Side-chain recognition in a minibinder for pyridoxamine 5'-phosphate oxidase

The target, pyridoxamine 5'-phosphate oxidase from Mycolicibacterium: MGSVSDMPMPETVLTFLRKPNPAVMATVTSDGRPVSVATWYLIEDDGLLTLCMNDDRARLKHLQNNGQVSLTVLAAEDFGTHISVQGHVVSISPDEGLADIDRLSQHFLGKDYPARDRPLVTVHVEIDRWFGWSGGRPLQY

The starting binder, of 85 residues: SDFDPSEFDLKPGTLIYRLYLGVQALQAILAQAEEDGNEELAQATERELDKVIALMRRGDATEEEVKAMMRQVVPVINEFIMANA

Backbone model:
């Protein structure tokens, strides 16, 4: 059974999140329905998450209305470990010059983001709590 | 694909459960790719989904085979994310 843990996250958890592991983001509609989508993310040195998306995405509208967000990150090599974080949006701003999506694209694909004309936004999330699983057991530190 | 999770003993920590997580990810991507009219991604996703399900139905996948399969799933996830950013 996973244990929900308060901040700060241990270095082992941060090391896992710094790898290009695939993730699923959950947002909440105005009437309370959960919606999830695969996404890229970066964990910043100050502990914030960076997300980036086109300005027309439904998930952006959800976050503008309800800033509660969950991100589940799965070990890329085998899906044998996952870390979930719960947090809230602290800023939404244009991705000027596509700098943030390029950081994400370099991290996950090893190249700059190819579509240069899309109006992207950067979302920063403050993480409130975390939990994880490995080998069928909750992660504890 | 006609996937029925009830035909499997899906316990967290097992190899079959890891494959099941791959199925769930690919099913979500397939649904979105079809909604978006992204036929190339939908076809690539369906091909990988069929492979994962076939490995699950075999019932005796090794850890090495599961890892190899998940390494094939991750590029489909990244292609989806790139297209859907």
């Amino acid at each position: 059974m996973g244990s929900v843990s308060d901040m700060p996250m241990p270095e082992t958890v941060l090391t896992f999140l710094r790898k290009p592991n695939p993730a699923v983001m959950a947002t909440v509609t105005s009437d309370g329905r959960p919606v999830s989508v695969a996404t890229w993310y970066l964990i910043e040195d100050d502990g914030l998450l960076t997300l980036c998306m086109n300005d027309d995405r439904a998930r952006l509208k959800h976050l503008q209305n309800n800033g509660q967000v969950s991100l589940t990150v799965l070990a890329a090599e085998d899906f044998g470990t996952h870390i979930s974080v719960q947090g809230h949006v602290v800023s939404i701003s244009p991705d000027e010059g596509l700098a943030d999506i390029d950081r994400l694209s370099q991290h996950f694909l090893g190249k700059d983001y190819p579509a240069r004309d899309r109006p992207l936004v950067t979302v920063h999330v403050e993480i409130d709590r975390w939990f994880g699983w490995s080998g069928g057991r909750p992660l504890q530190y | 694909s006609d996937f029925d999770p009830s035909e499997f003993d899906l316990k967290p920590g097992t190899l079959i459960y890891r494959l099941y997580l791959g199925v769930q990810a690919l099913q979500a991507i397939l649904a979105q790719a079809e909604e978006d009219g992204n036929e190339e991604l939908a076809q690539a996703t369906e091909r990988e989904l069929d492979k994962v399900i076939a490995l699950m139905r075999r019932g005796d996948a090794t850890e090495e085979e599961v890892k190899a399969m998940m390494r094939q799933v991750v590029p489909v996830i990244n292609e989806f994310i790139m297209a859907n950013a």

The site included a largely hydrophobic surface around target A38, W40, L109 and Y113, the basic R57 and R59, and a loop bearing the acidic E77 and D78. The binder met it with its first and third helices and its C-terminus. All structures and binding effects described here were computed, and none was measured. Each design was made from, and compared with, the best sequence so far, called the template. Residues belong to the binder unless assigned to the target.

Design 1. A85F replaced the terminal alanine, which lay against target Y113 and shared a backbone hydrogen bond with target N54. Given this substitution, the design was expected to bind less well than the template. The phenylalanine kept those contacts and added packing on target W40, C52 and I101. The added contacts did not explain the loss, although a rigid ring may have fitted the space poorly.

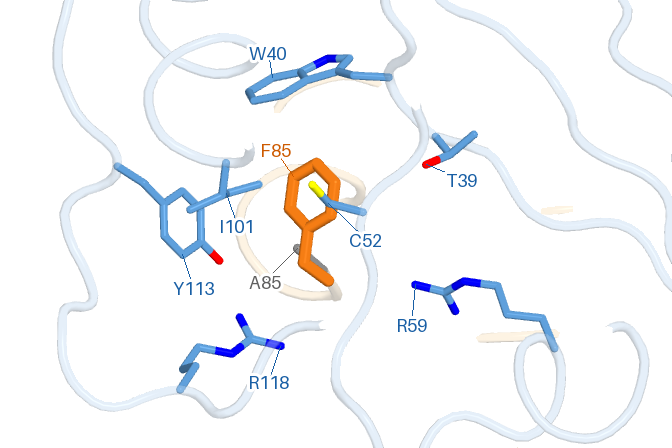
A85F near target W40, C52, I101 and Y113, with the old side chain gray, the new one orange and target residues blue. These views use one predicted model apiece and draw its polar contacts as dashes; the text follows the consensus of the predictions, so the two can differ.

Design 2. P12F+N78W changed a loop proline without steady target contact and an asparagine in helix 3 that hydrogen-bonded to target W40 and touched target L109. Introducing the pair greatly decreased predicted affinity. No reliable complex emerged. Tryptophan may have been too bulky, or the loop may have needed its proline.

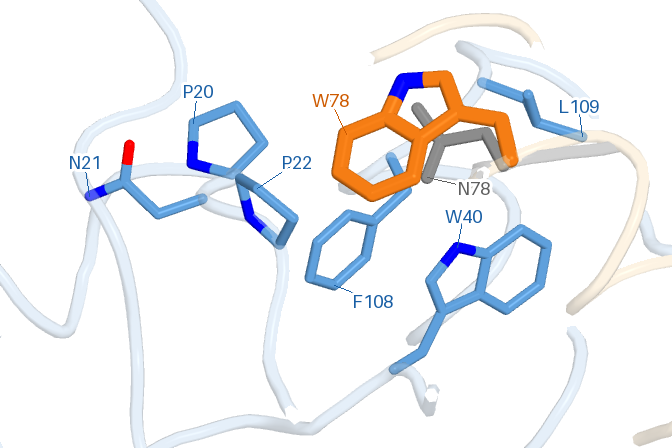
N78W among target P20, P22, W40, F108 and L109.

Design 3. G13D+A83L altered a loop glycine with no lasting contact and an alanine in helix 3 that grazed target R57 and R118. The change seemed to do essentially nothing to predicted binding. D13 reached target G136 and L83 found no regular partner, which suggested that both were peripheral. The starting sequence remained the template.

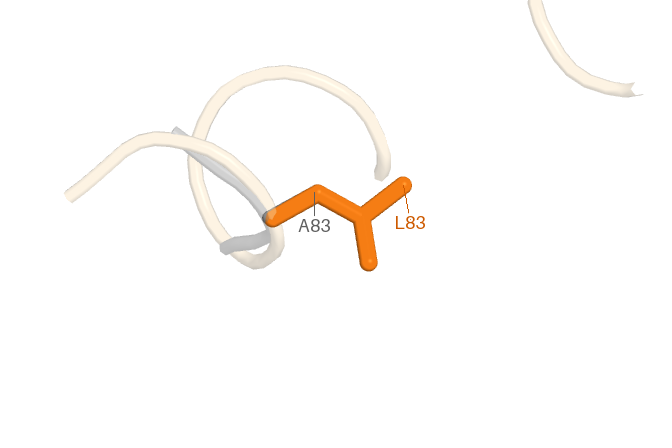
A83L, with no target residue near enough to be drawn.

Design 4. N78F+M82I replaced the same asparagine and a methionine that rested on target W40, L109, Y113 and P114. According to the structural model, the pair decreased binding. F78 met target P22 and F108 but gave up the hydrogen bond to target W40, while I82 retained packing only on target L109. The shorter, branched side chain probably lacked methionine's reach, though either substitution could have been responsible.

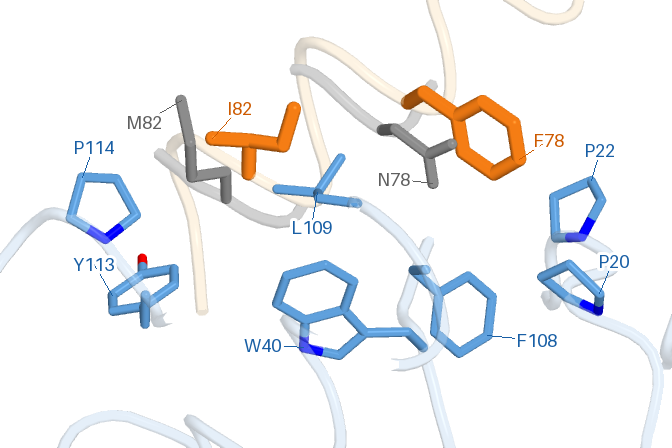
N78F+M82I beside target P22, W40, F108, L109 and Y113.

Design 5. F80L exchanged a phenylalanine in helix 3 that lay on target A38. With leucine there, the design was expected to surpass the template in binding. L80 itself made no steady contact, but R18, L21 and I29 gained packing on target F79, L74 and A38, respectively. Removing the ring apparently let helix 1 settle against the target. This design became the template.

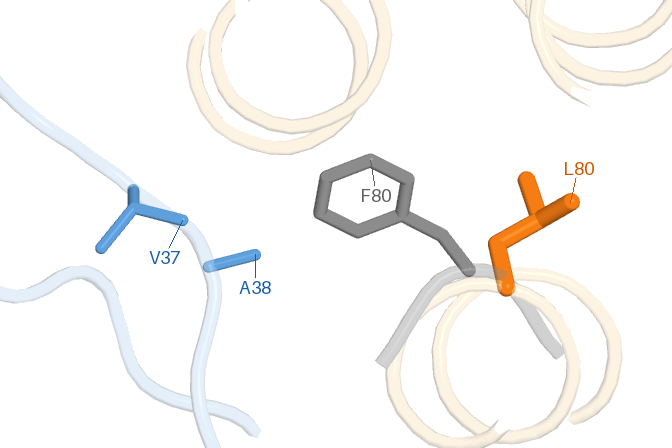
F80L next to target V37 and A38.

Design 6. I16L+E79R+L80F restored the phenylalanine and changed two other residues; I16 and L80 had no steady contacts, and E79 only brushed target L109 and K111. Introducing the three lowered predicted affinity. None of the new side chains engaged the target. K67 and M70 gained contact with target E77, but the helix 1 contacts acquired with F80L disappeared, consistent with the ring hindering that helix.

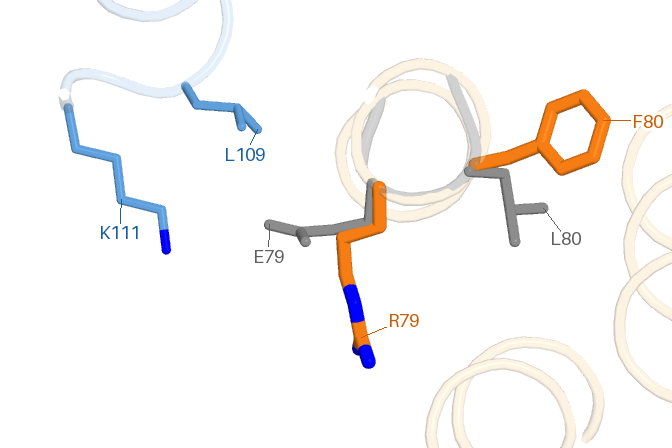
E79R+L80F, with target L109 and K111.

Design 7. K67L+R71W removed two positive charges from helix 3, where K67 lay against target D78 and R71 skimmed target E77. The change seemed to hurt predicted binding severely. L67 still touched target D78, W71 found no partner, and R18 lost its salt bridge to target D78. Hydrophobic side chains were probably poor company for this acidic loop.

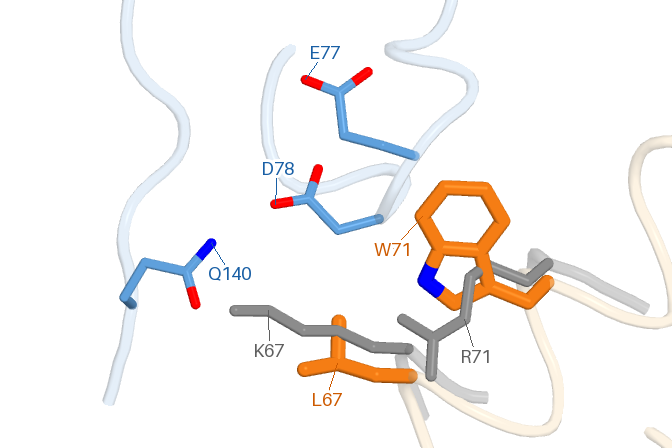
K67L+R71W facing target E77 and D78.

Design 8. L49M+A85I changed a helix 2 leucine without steady contact and the terminal alanine, which touched target Y113 and bonded through its backbone to target N54 and R59. According to the structural model, the pair increased binding. M49 stayed out of the interface, whereas I85 preserved the alanine's contacts, packed on target W40, M53, I101 and L120, and added a backbone hydrogen bond to target R57. A compact aliphatic group plausibly suited this pocket better than the ring of design 1, although a contribution from M49 was not excluded. Both substitutions entered the template.

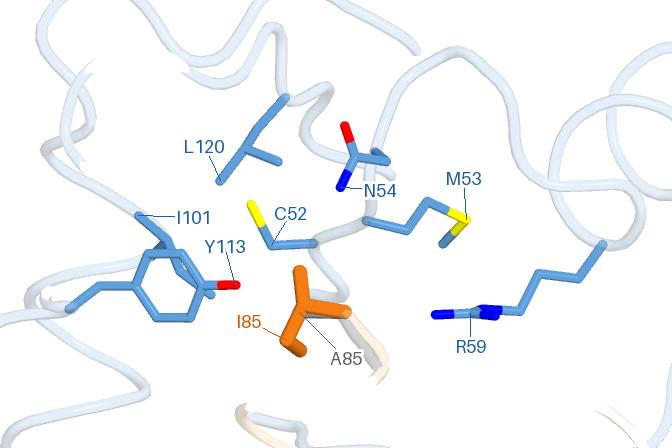
A85I among target M53, N54, I101, Y113 and L120.

Design 9. P12G+N78E+I85H replaced the pocket-filling isoleucine, a proline that grazed target W133 and G136, and N78, which now touched target F108 while still bonding to target W40. Given these substitutions, the design was expected to fall far short of the template in binding. G12 remained marginal, and E78 kept the hydrogen bond but brought charge against target P22 and F108. H85 hydrogen-bonded to target T39 and W40 while losing target M53 and L120. Placing polar groups on hydrophobic surfaces was a likely cost.

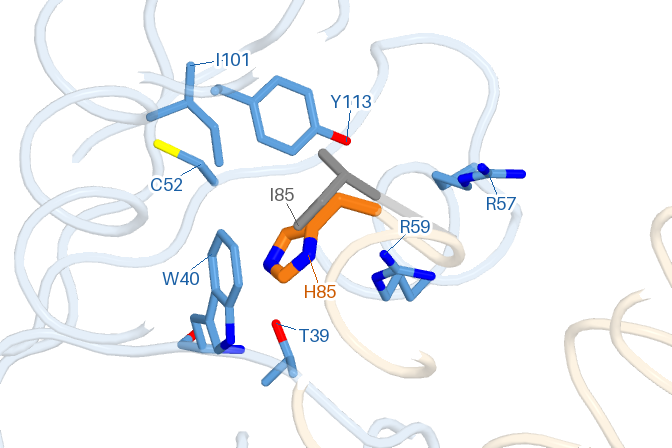
I85H near target T39, W40, I101 and Y113.

Design 10. L21H+A25R+N78G removed the side chain at position 78 and altered helix 1, where L21 rested on target L74 and F79 and A25 lay just within reach of target V24 and A38. Introducing them sharply reduced predicted affinity. The binder could not be placed with confidence. Polar or bulky groups may have disrupted the hydrophobic face of helix 1, and glycine may have destabilized helix 3.

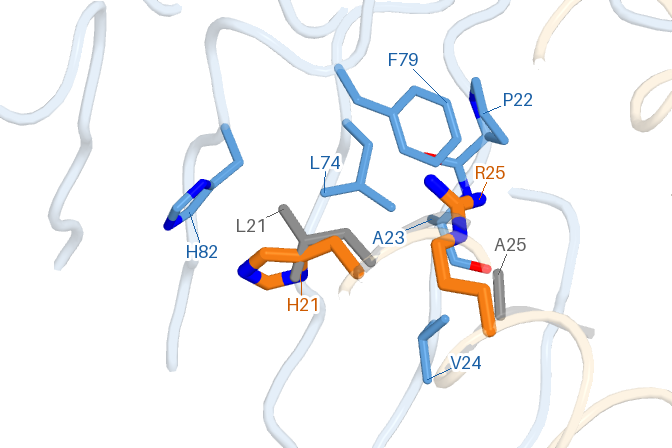
L21H+A25R laid onto the template's pose, near target V24, L74 and F79.

Design 11. Q32D+K67R+N78Y changed a helix 1 glutamine at the fringe of target R57 and R59, the lysine lying on target D78, and the asparagine that met target W40 and F108. The change seemed to help predicted binding. D32 formed a salt bridge with target R59, and R67 formed one with target D78. Y78 packed on target N21, P22 and F108 and hydrogen-bonded to the backbone of target P20, presumably through a hydroxyl that phenylalanine lacked. Each substitution looked complementary to its surroundings, but none was tested alone. All three passed into the template.

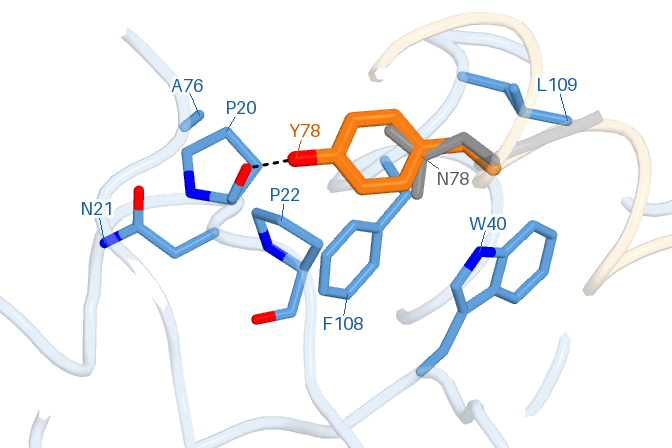
N78Y beside target P20, N21, P22 and F108.

Design 12. Y78N+M82L withdrew that tyrosine and replaced the methionine, which packed on target W40, L109, Y113 and P114 and made a backbone hydrogen bond with target Y113. According to the structural model, binding decreased greatly. N78 recovered its bond to target W40 but lost target P20, N21 and P22. L82 kept the packing without the hydrogen bond. Both losses may have contributed.

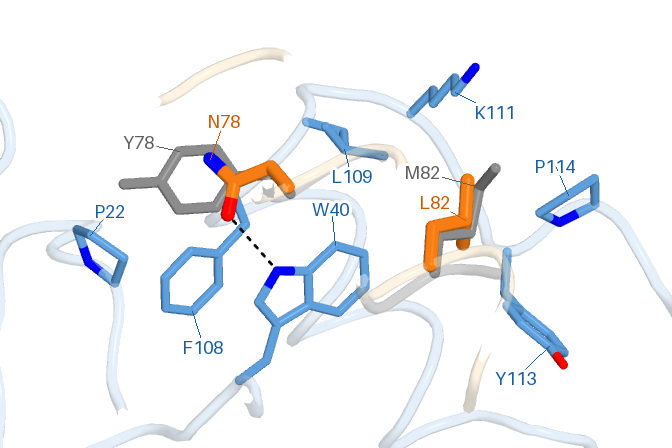
Y78N+M82L among target P22, W40, F108, L109 and Y113.

Design 13. R67K+A68K changed the arginine paired with target D78 and a neighboring alanine without steady contact. Given the pair, the design was expected to bind more weakly than the template. K67 still touched target D78 but formed no salt bridge, and K68 found no partner. Arginine's longer reach may have mattered, although A68K could also have carried a cost.

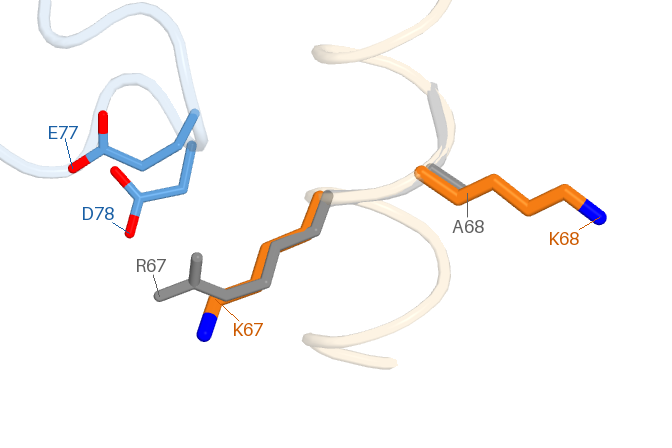
R67K+A68K opposite target E77 and D78.

Design 14. M82L alone replaced the methionine seated on target W40, L109, Y113 and P114. Introducing it decreased predicted affinity. Leucine touched the same residues, but the backbone hydrogen bond to target Y113 was again absent. Flexible, unbranched methionine probably fitted better than either branched replacement. The loss was smaller than in design 12, implying that Y78 contributed in its own right.

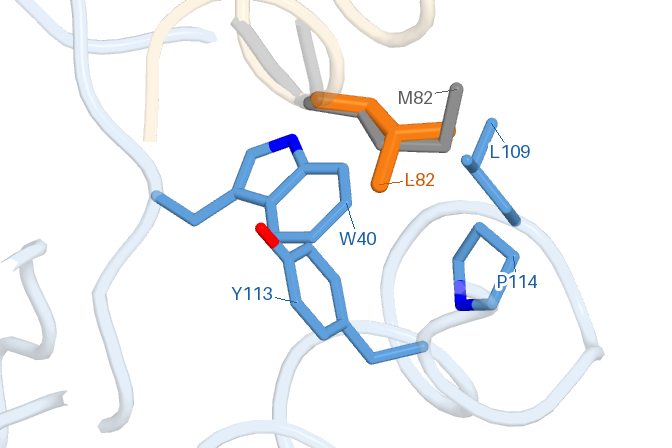
M82L against target W40, L109, Y113 and P114.

Design 15. S6R+Q24V+R67K altered two residues with no regular target partner, along with the arginine bridged to target D78. The change seemed to hurt predicted binding badly. Neither of the first two made contact, and K67 merely brushed target E77. A28 and V74 also lost their packing on target S36 and P22, respectively, suggesting a disturbance beyond the missing salt bridge.

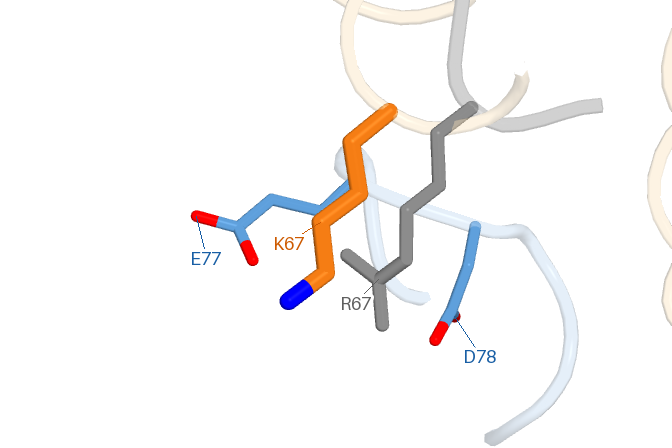
R67K near target E77 and D78.

Design 16. I81A shortened an isoleucine in helix 3 that lay across target A38, T39 and W40. According to the structural model, this greatly decreased binding. No dependable binding geometry remained. Since the substitution stood alone, I81 was inferred to be a hydrophobic anchor for which a methyl group was insufficient.

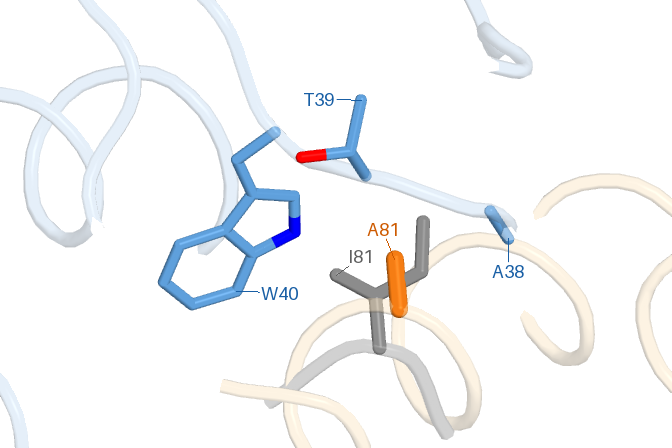
I81A over target A38, T39 and W40.

Design 17. E48R+R67K reversed a charge on helix 2 that had no steady target contact and exchanged the arginine paired with target D78. Given these substitutions, the design was expected to bind far less well than the template. The position of the binder became uncertain. Because other designs with K67 had still formed complexes, E48R may have added harm, perhaps by upsetting charge interactions within the binder.

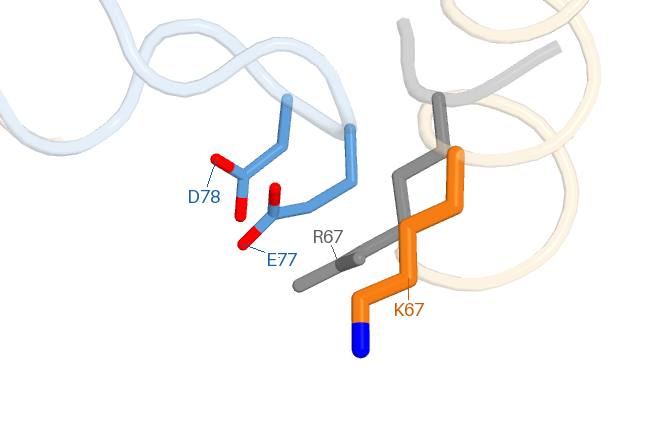
R67K alongside target E77 and D78.

Design 18. A68K+M82L changed the non-contacting alanine and the methionine lying between target W40 and Y113. Introducing both strongly decreased predicted affinity. L82 again lacked the backbone hydrogen bond, K68 made no steady contact, and M70 lost its packing on target E77. The loss exceeded that from M82L alone, pointing to an indirect cost of A68K that the contacts did not clearly explain.

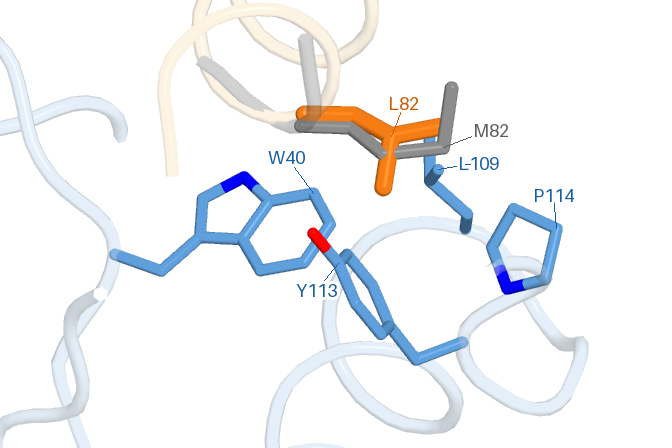
M82L with target W40, L109, Y113 and P114.

Design 11 was the best overall. It carried Q32D+L49M+K67R+N78Y+F80L+A85I, had a confidently modelled interface, and was predicted to bind far better than the starting binder.

Its sequence: SDFDPSEFDLKPGTLIYRLYLGVQALQAILADAEEDGNEELAQATEREMDKVIALMRRGDATEEEVRAMMRQVVPVIYELIMANI

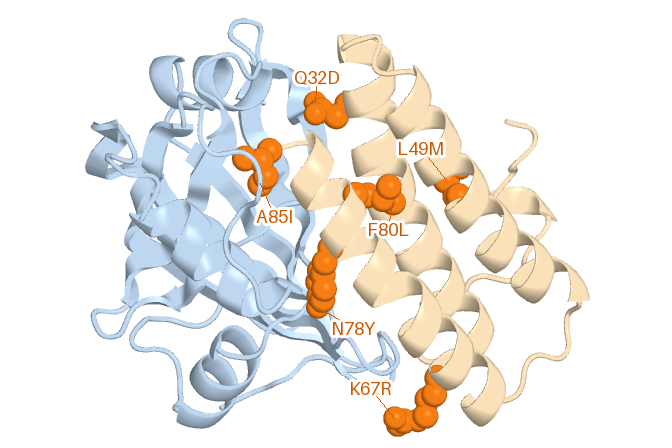
The final complex, with the target pale blue, the binder pale orange and side chains differing from the start shown as orange spheres.

The predictions favored a hydrophobic anchor at the binder's C-terminal end: isoleucine at 81 on target A38 to W40, methionine at 82 between target W40 and Y113, and isoleucine at 85 toward target M53, I101 and L120. They also favored tyrosine at 78, pairing ring packing with a hydrogen bond to the backbone of target P20, and leucine at 80, which apparently allowed L21 and I29 to reach the target. Around this core, the preferred design matched charges, with R18 and R67 facing target D78, D32 facing target R59, and D36 facing target R57.

Single substitutions argued against alanine at 81, leucine at 82, and phenylalanine at 80 or 85. With less certainty, because they came in combinations, the predictions disfavored polar groups at 21, 25 or 85, the alternatives to tyrosine tried at 78, loss of positive charge beside the target's acidic loop, and new basic residues at 48 or 68.